Researcher: The target is a DUF1778 domain-containing protein from Sphingomonadaceae, and the binder is an antibody Fv, numbered sequentially along each chain.

Target: MGSVDLSKMQTQIRSMTFERGTPDQIALWRDDLAEARANLVIEGLVPTADDDEMFAMMLDEGVPPRLMPSLILQLYPQDGRR

Starting design: VH: QVQLQESGPGLVKPSETLSLTCTVSGFSVSSSAWHWVRQAPGKGLEWLGVIFADERTYYNTPFTSRLTISVDTSKNQFSLKLSSVTAADTAVYYCAREFELAFDHWGQGTLVTVSS VL: EIVLTQSPDFQSVTPKEKVTITCRASQSILSLIHWYQQKPDQSPKLLIKHDNELESGIPSRFSGSGSGTDFTLTINSLEAEDAATYYCQQYNISSTTFGQGTKLEIK

Computed backbone of the complex, before any changes:
């Protein structure tokens, strides 16, 4: 279990309006994100367990990758005073 | 096509409550986030607040004590109430739909004048 | 809170010239910038979302760029119908902000 409470982020994403992926699209995006993750690991930038859980949740909600940066910046809980 | 139309009294007396309704067609009000934005004569756009599909609201800080945004799913409408108005609240009021984090549809706007 | 400051406030422009409008955030913003056009006596219209994504139906002479605190809207080869006020917007789920606007007039 990660240290980040994703339930608020998930609820917020569910209340937002955007074109959600079909199951086939989500499967393709999951492969794309897995490749991106592998490249980060090769460069020594290992995602945390919380990061992995966050991306899995976004894929399950059908969030297209093009919207992920904006949603992460606004909704993903981070340490520090924001 | 998604269409939004503001309605309500064009003249409101000082100290009273400004009340506007946005009627939504071509889309369910329960399926998006909806915003109110106003524009004083000759001035820029001022965001007032939002109501999300789960009816959670956020209000711009200056308005938190005076503003209420609500939704009526049976009429496919959302509404704004701004209490204790003054001449400074004279503006064109717009409703807007949020899609993909941007405001992609706007009503035509309605002028509300606060005057004795 | 984040303040968006646009430059210039006003500009007289000649058709066919390139016009650049800037939007500066008071601190690095956590979300992308959107741009709106408002012609006299009309509602705002979304031009560009997420810094650089042109909205459907918007002419390709409009483009956006930037990151962090500095963002620009560019109109390549200005048309007379582009005379309008332009607003940048920072979307925040609880605290959306608009710039003060940049008015373009035909010279």
């Amino acid at each position: 279990m990660g240290s980040v409470d994703l339930s608020k982020m998930q609820t917020q994403i569910r209340s937002m309006t955007f074109e959600r992926g079909t199951p086939d699209q989500i499967a393709l995006w999951r492969d794309d994100l897995a490749e991106a993750r592998a490249n980060l690991v090769i460069e020594g930038l290992v995602p945390t367990a919380d990061d992995d859980e966050m991306f899995a949740m976004m894929l399950d909600e059908g969030v297209p990758p093009r919207l992920m940066p904006s949603l992460i910046l606004q909704l993903y809980p981070q340490d520090g005073r924001r | 096509q998604v269409q939004l139309q503001e309605s309500g009294p064009g003249l409101v007396k000082p100290s009273e409550t400004l009340s506007l309704t946005c009627t939504v067609s071509g889309f369910s009000v329960s399926s998006s986030a909806w915003h109110w934005v106003r524009q004083a004569p000759g001035k820029g756009l001022e965001w007032l607040g939002v109501i999300f599909a789960d009816e959670r609201t956020y209000y711009n800080t200056p308005f938190t004590s005076r503003l209420t945004i609500s939704v009526d799913t049976s009429k496919n409408q959302f509404s704004l109430k701004l209490s204790s108005v003054t001449a400074a609240d004279t503006a064109v009021y717009y409703c807007a739909r949020e899609f993909e984090l941007a405001f992609d549809h706007w009503g035509q706007g309605t002028l509300v004048t606060v005057s004795s | 809170e984040i303040v968006l400051t646009q430059s210039p406030d006003f500009q007289s422009v000649t058709p066919k010239e390139k016009v650049t409008i800037t939007c500066r955030a008071s601190q690095s913003i956590l979300s992308l910038i959107h741009w709106y056009q408002q012609k006299p006596d009309q509602s705002p219209k979304l031009l560009i979302k997420h810094d650089n994504e042109l909205e459907s139906g918007i002419p390709s002479r409009f483009s956006g760029s930037g990151s962090g605190t500095d963002f620009t809207l560019t109109i390549n080869s200005l048309e007379a119908e582009d005379a309008a006020t332009y607003y940048c917007q920072q979307y925040n789920i609880s605290s959306t902000t608009f710039g003060q606007g940049t008015k373009l007039e035909i010279k």

Where do they meet?

Modeller: The site spans target residues 11 to 20, running from helix into loop, and a helical stretch from R66 to L75. Binder residues carry VH or VL here, and unprefixed ones are the target's. All structures and binding effects are model predictions, so experiments could disagree.

Researcher: Take VH A53N+E98H with VL S31K. Initially VH A53 rests on S15, VH E98 grazes M16 and T17, and VL S31 has no stable contact.

Modeller: This variant ranks about level with the start, which remains our reference, the best design so far. VH N53 keeps the S15 contact and VL K31 stays unengaged. VH H98 settles against M16 while VL Y91 loses its packing there, so gain and loss may cancel.

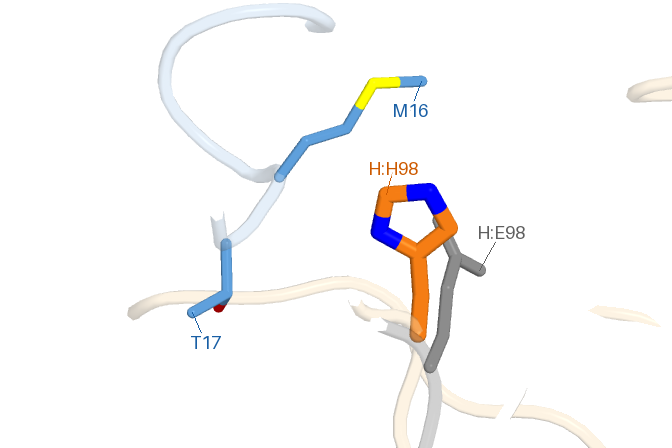
VH E98H beside M16 and T17, with the old side chain gray, the new one orange and target residues blue. Only one of the repeated predictions is pictured each time, with dashes for its possible hydrogen bonds; the description keeps to bonds found in a majority of the models.

Researcher: What about VH A53H+E98W, at those same positions by S15, M16 and T17?

Modeller: It is predicted to bind more weakly and has no reliable pose. Tryptophan may be too bulky here, but its effect cannot be separated from the histidine's.

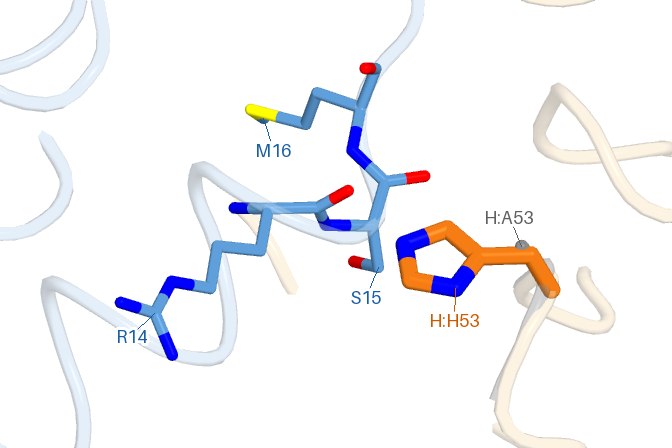
VH A53H overlaid on the earlier pose, with R14, S15 and M16.

Researcher: And VH F27N+F52L? VH F27 brushes T17, while VH F52 lightly touches Q12, S15 and M16.

Modeller: That ranks lower than the reference, and its placement is uncertain. Either ring might support the shape of its binding loop despite making little direct contact.

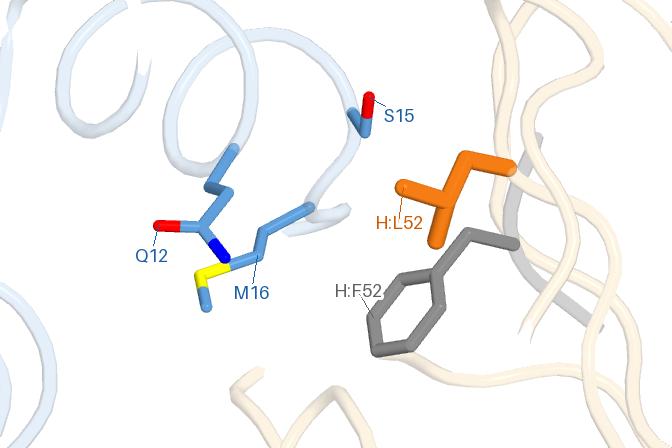
VH F52L near Q12, S15 and M16.

Researcher: VH F52S+L101G changes that ring again, along with a CDR-H3 leucine lying against M16 and L71. How does it fare?

Modeller: It is expected to be a weaker binder, with no dependable pose. Glycine removes a hydrophobic side chain and may loosen the loop, though losing the ring could also matter.

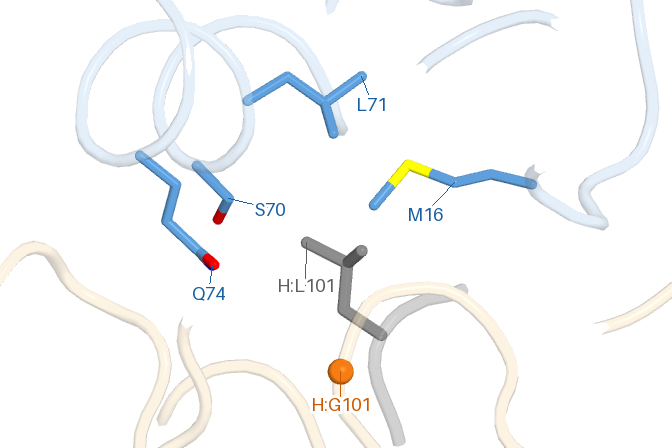
VH L101G overlaid on the earlier pose, with M16, S70, L71 and Q74.

Researcher: What does VH F52Y do alone, beside Q12, S15 and M16?

Modeller: Predicted binding is about the same, so the reference stays. Tyrosine just brushes S15. Its added hydroxyl seems tolerated but finds no evident partner.

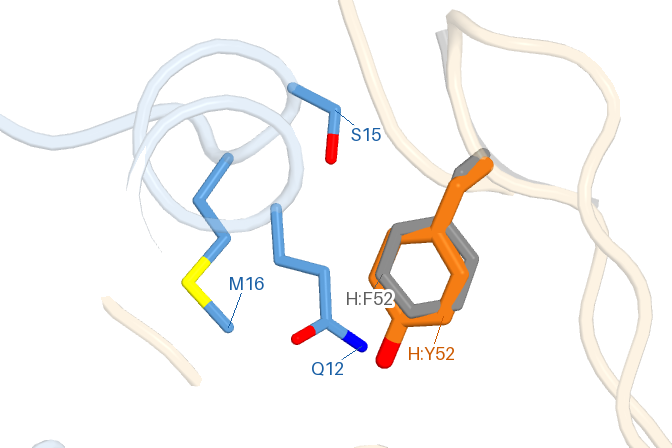
VH F52Y near Q12, S15 and M16.

Researcher: VH E100 has a backbone-to-backbone hydrogen bond with T17, lies against F18 and forms a salt bridge with R66. What about VH E100D?

Modeller: It is predicted to bind more tightly and becomes the reference. Aspartate keeps the T17 and F18 contacts and, in this structure, trades the salt bridge for a hydrogen bond to the backbone of E19. Being one carbon shorter may help it fit against the target's loop.

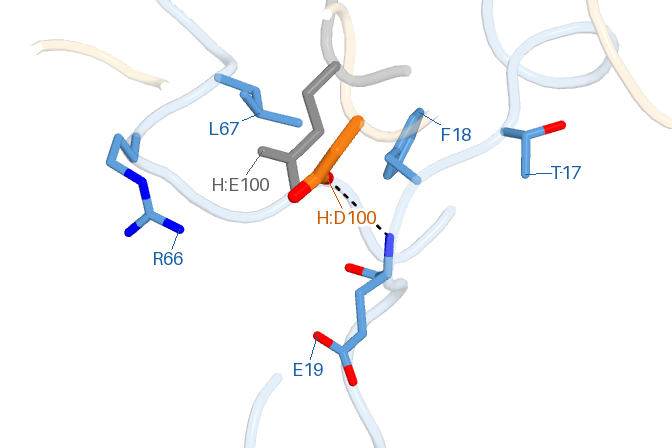
VH E100D with T17, F18, E19, R66 and L67.

Researcher: And VL Y91Q? This CDR-L3 tyrosine leans on M16 and has a backbone hydrogen bond with Q74.

Modeller: The variant ranks far lower and cannot be placed reliably. Glutamine could still make backbone bonds, so the likelier loss is the broad aromatic surface against methionine.

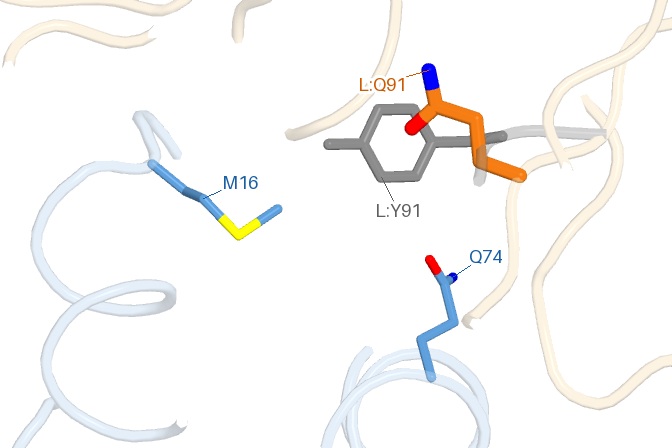
VL Y91Q overlaid on the earlier pose, with M16 and Q74.

Researcher: What follows from VH E98D, shortening the CDR-H3 glutamate that grazes M16 and T17?

Modeller: It is superior by the score and is carried forward with VH E100D. The aspartate only brushes T17, but VH F52 and VH D54 now press against S15. The benefit may be indirect, with the shorter side chain letting CDR-H2 settle closer.

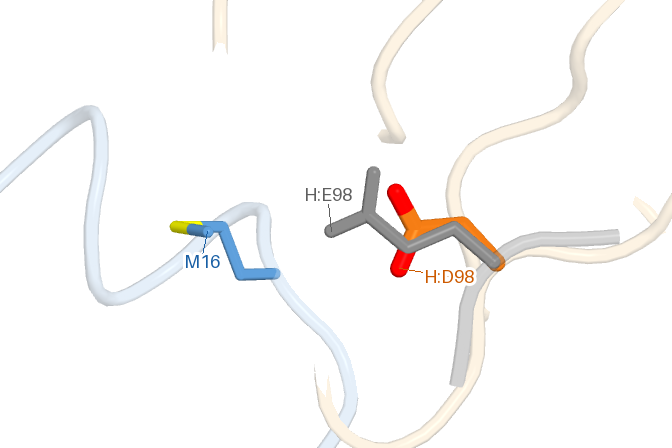
VH E98D beside M16.

Researcher: VH E55R reverses a CDR-H2 charge with no lasting target contact. What happens?

Modeller: The ranking is essentially unchanged, and the mutation is not kept. Arginine finds no steady partner either, which probably explains the indifference to charge.

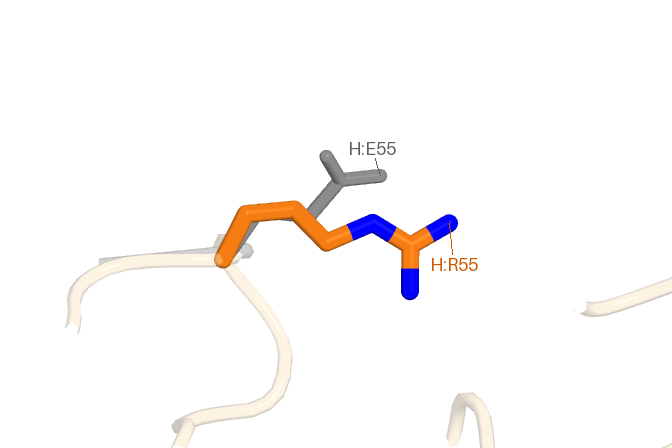
VH E55R, with no target residue close enough to draw.

Researcher: How about VL L32P, where the CDR-L1 leucine sits against S70?

Modeller: It is expected to bind about as well, so leucine stays. Proline still meets S70, although VL L30 loses its packing against P69. That contact may contribute little.

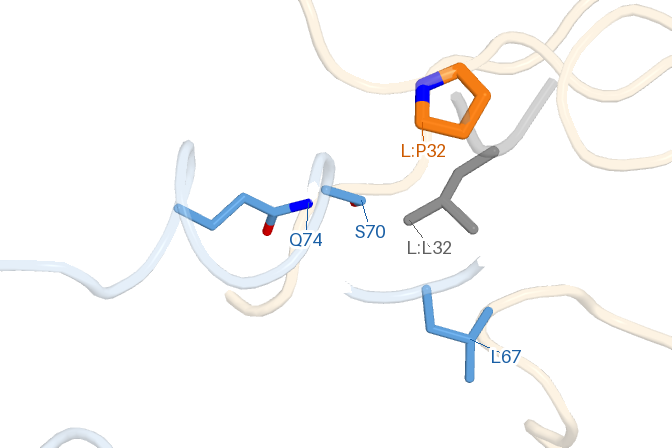
VL L32P with L67, S70 and Q74.

Researcher: VH L101 now nestles among M16, L67 and L71. What does VH L101T do?

Modeller: It is predicted to bind more weakly. Threonine only skims M16, T17 and L67, and VH D54 loses its packing on S15. A shorter, polar side chain probably underfills this hydrophobic patch, consistent with the glycine variant.

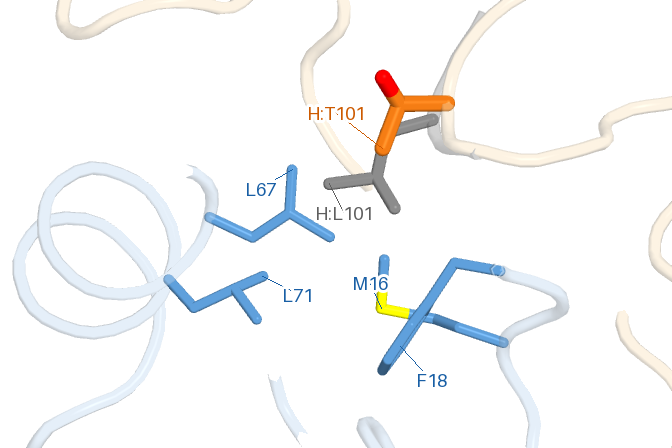
VH L101T with M16, F18, L67 and L71.

Researcher: And VL E53D, at a CDR-L2 glutamate that just reaches R66?

Modeller: It ranks alongside the reference and is not adopted. Aspartate has no stable target contact, suggesting that the glancing touch adds little in this design.

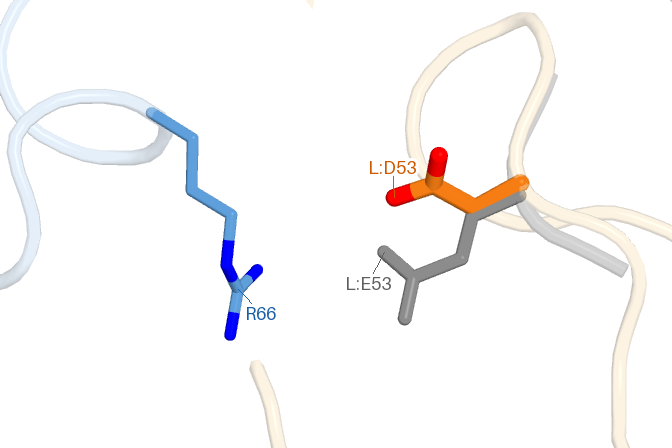
VL E53D near R66.

Researcher: VL L30 lies against P69 and L73. What about VL L30F?

Modeller: The two are comparable by the score, so the reference holds. Phenylalanine keeps both contacts and adds a backbone hydrogen bond with S70, but VL H50 loses its packing against L67, possibly offsetting the gain.

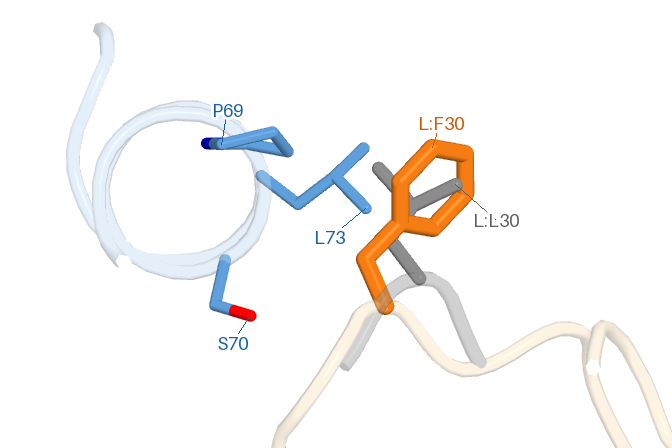
VL L30F with P69, S70 and L73.

Researcher: Consider VH Y58T+D100F. VH Y58 grazes Q12. VH D100 bonds to the T17 backbone, contacts F18 and, in the current reference, forms a salt bridge with R66.

Modeller: This is expected to be a much weaker binder, and no trustworthy pose emerges. Phenylalanine adds bulk and removes the charge that complements R66. That is a plausible cause, although VH Y58T may contribute.

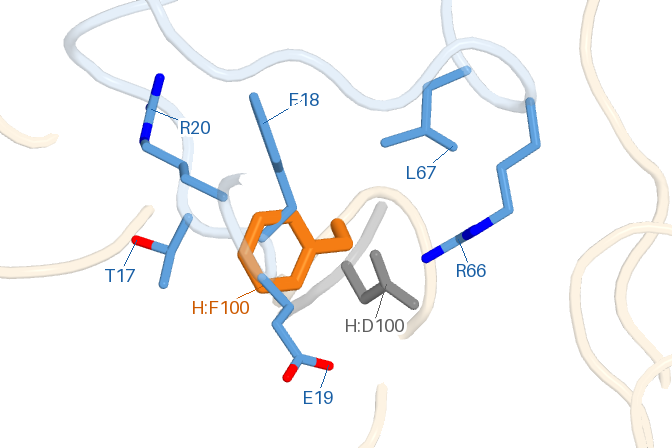
VH D100F overlaid on the earlier pose, with T17 through R20, R66 and L67.

Researcher: What about VH S32N+A53K? The serine hydrogen-bonds to T17, and the alanine rests on S15.

Modeller: The pair ranks higher, and both mutations join the reference. VH N32 packs against T17 in place of the hydrogen bond. VH K53 lies along S15 and M16, makes a backbone-to-backbone bond with S15 and hydrogen-bonds to the M16 backbone. These contacts may outweigh repulsion from nearby R20, but neither mutation is assessed alone.

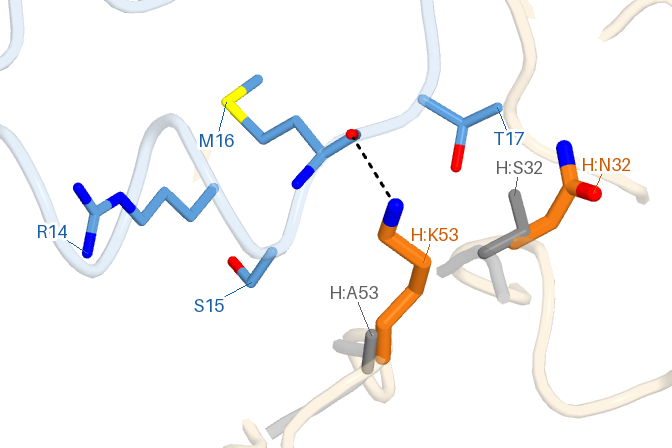
VH S32N+A53K with R14, S15, M16 and T17.

Researcher: And VH D100Y with VL S31Y+Y91R? VH D100 engages T17 and R66, VL S31 now hydrogen-bonds to S70, and VL Y91 contacts M16 and Q74.

Modeller: It is far inferior by the score, with no reliable structure to inspect. Losing the acid and the ring on M16 would fit earlier results, and the S70 bonds may suffer too. The individual effects remain unresolved.

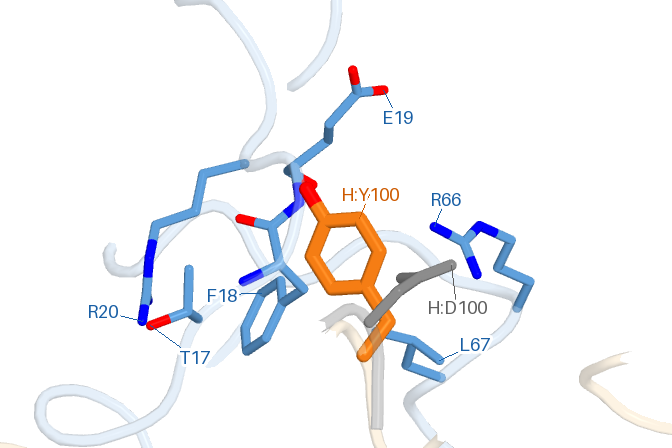
VH D100Y overlaid on the earlier pose, with T17 through R20, R66 and L67.

Researcher: How does VL I29V+L30A+L32S fare? VL I29 has no regular contact, VL L30 meets P69 and L73, and VL L32 meets S70.

Modeller: It is predicted to bind more tightly, and all three are kept. VL V29 brushes L73, VL A30 retains P69, and VL S32 skims S70 and Q74. VL I93 gains packing against Q74 as VL N92 loses it, and VL H50 loses a hydrogen bond to R66. These contacts do not clearly explain the gain, though a less bulky CDR-L1 might sit more easily against the helix.

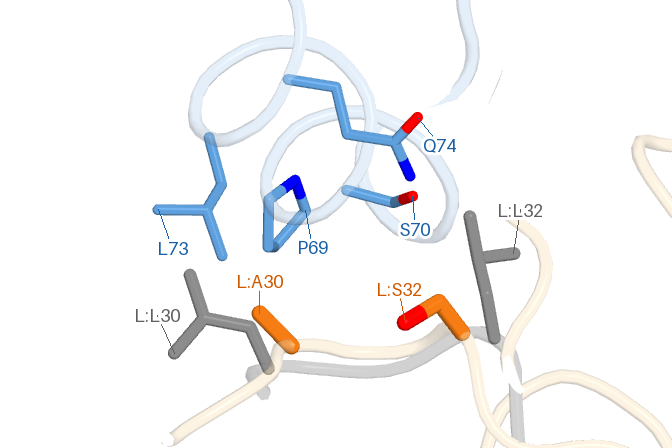
VL L30A+L32S with P69, S70, L73 and Q74.

Researcher: Which design is best overall?

Modeller: The one combining VH S32N+A53K+E98D+E100D with VL I29V+L30A+L32S. It ranks far higher than the start, and its interface is confidently predicted.

Final design: VH: QVQLQESGPGLVKPSETLSLTCTVSGFSVSSNAWHWVRQAPGKGLEWLGVIFKDERTYYNTPFTSRLTISVDTSKNQFSLKLSSVTAADTAVYYCARDFDLAFDHWGQGTLVTVSS VL: EIVLTQSPDFQSVTPKEKVTITCRASQSVASSIHWYQQKPDQSPKLLIKHDNELESGIPSRFSGSGSGTDFTLTINSLEAEDAATYYCQQYNISSTTFGQGTKLEIK

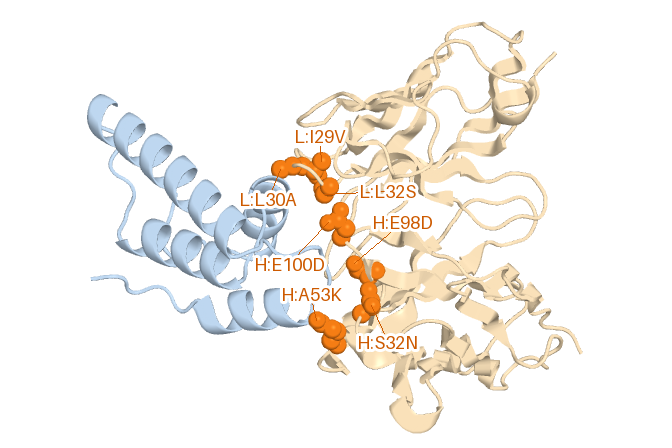
The final complex, with the target pale blue, the binder pale orange and side chains that differ from the start as orange spheres.

Researcher: What does this target want from a binder?

Modeller: The predictions favor hydrophobic cover around M16. Single mutations support leucine at VH 101, which also reaches L71, and tyrosine at VL 91. VH F52 joins them, with tyrosine tolerated there. VL I93 on M16 and L75, and VH F99 on T17 and F18, add packing, though no variant probes them.

Among polar contacts, they favor a short acid at VH 100, beside T17 and R66, and another at VH 98, probably for its indirect effect. Asparagine at VH 32 and lysine at VH 53 are favored as a pair along S15 to T17, as are smaller residues at VL 29, 30 and 32 as a group.

They argue against small or polar replacements for VH L101 and against removing the VL Y91 ring. With less certainty, since the mutations come in combinations, they also disfavor aromatics at VH 100, tryptophan at VH 98 and non-aromatic residues at VH 52.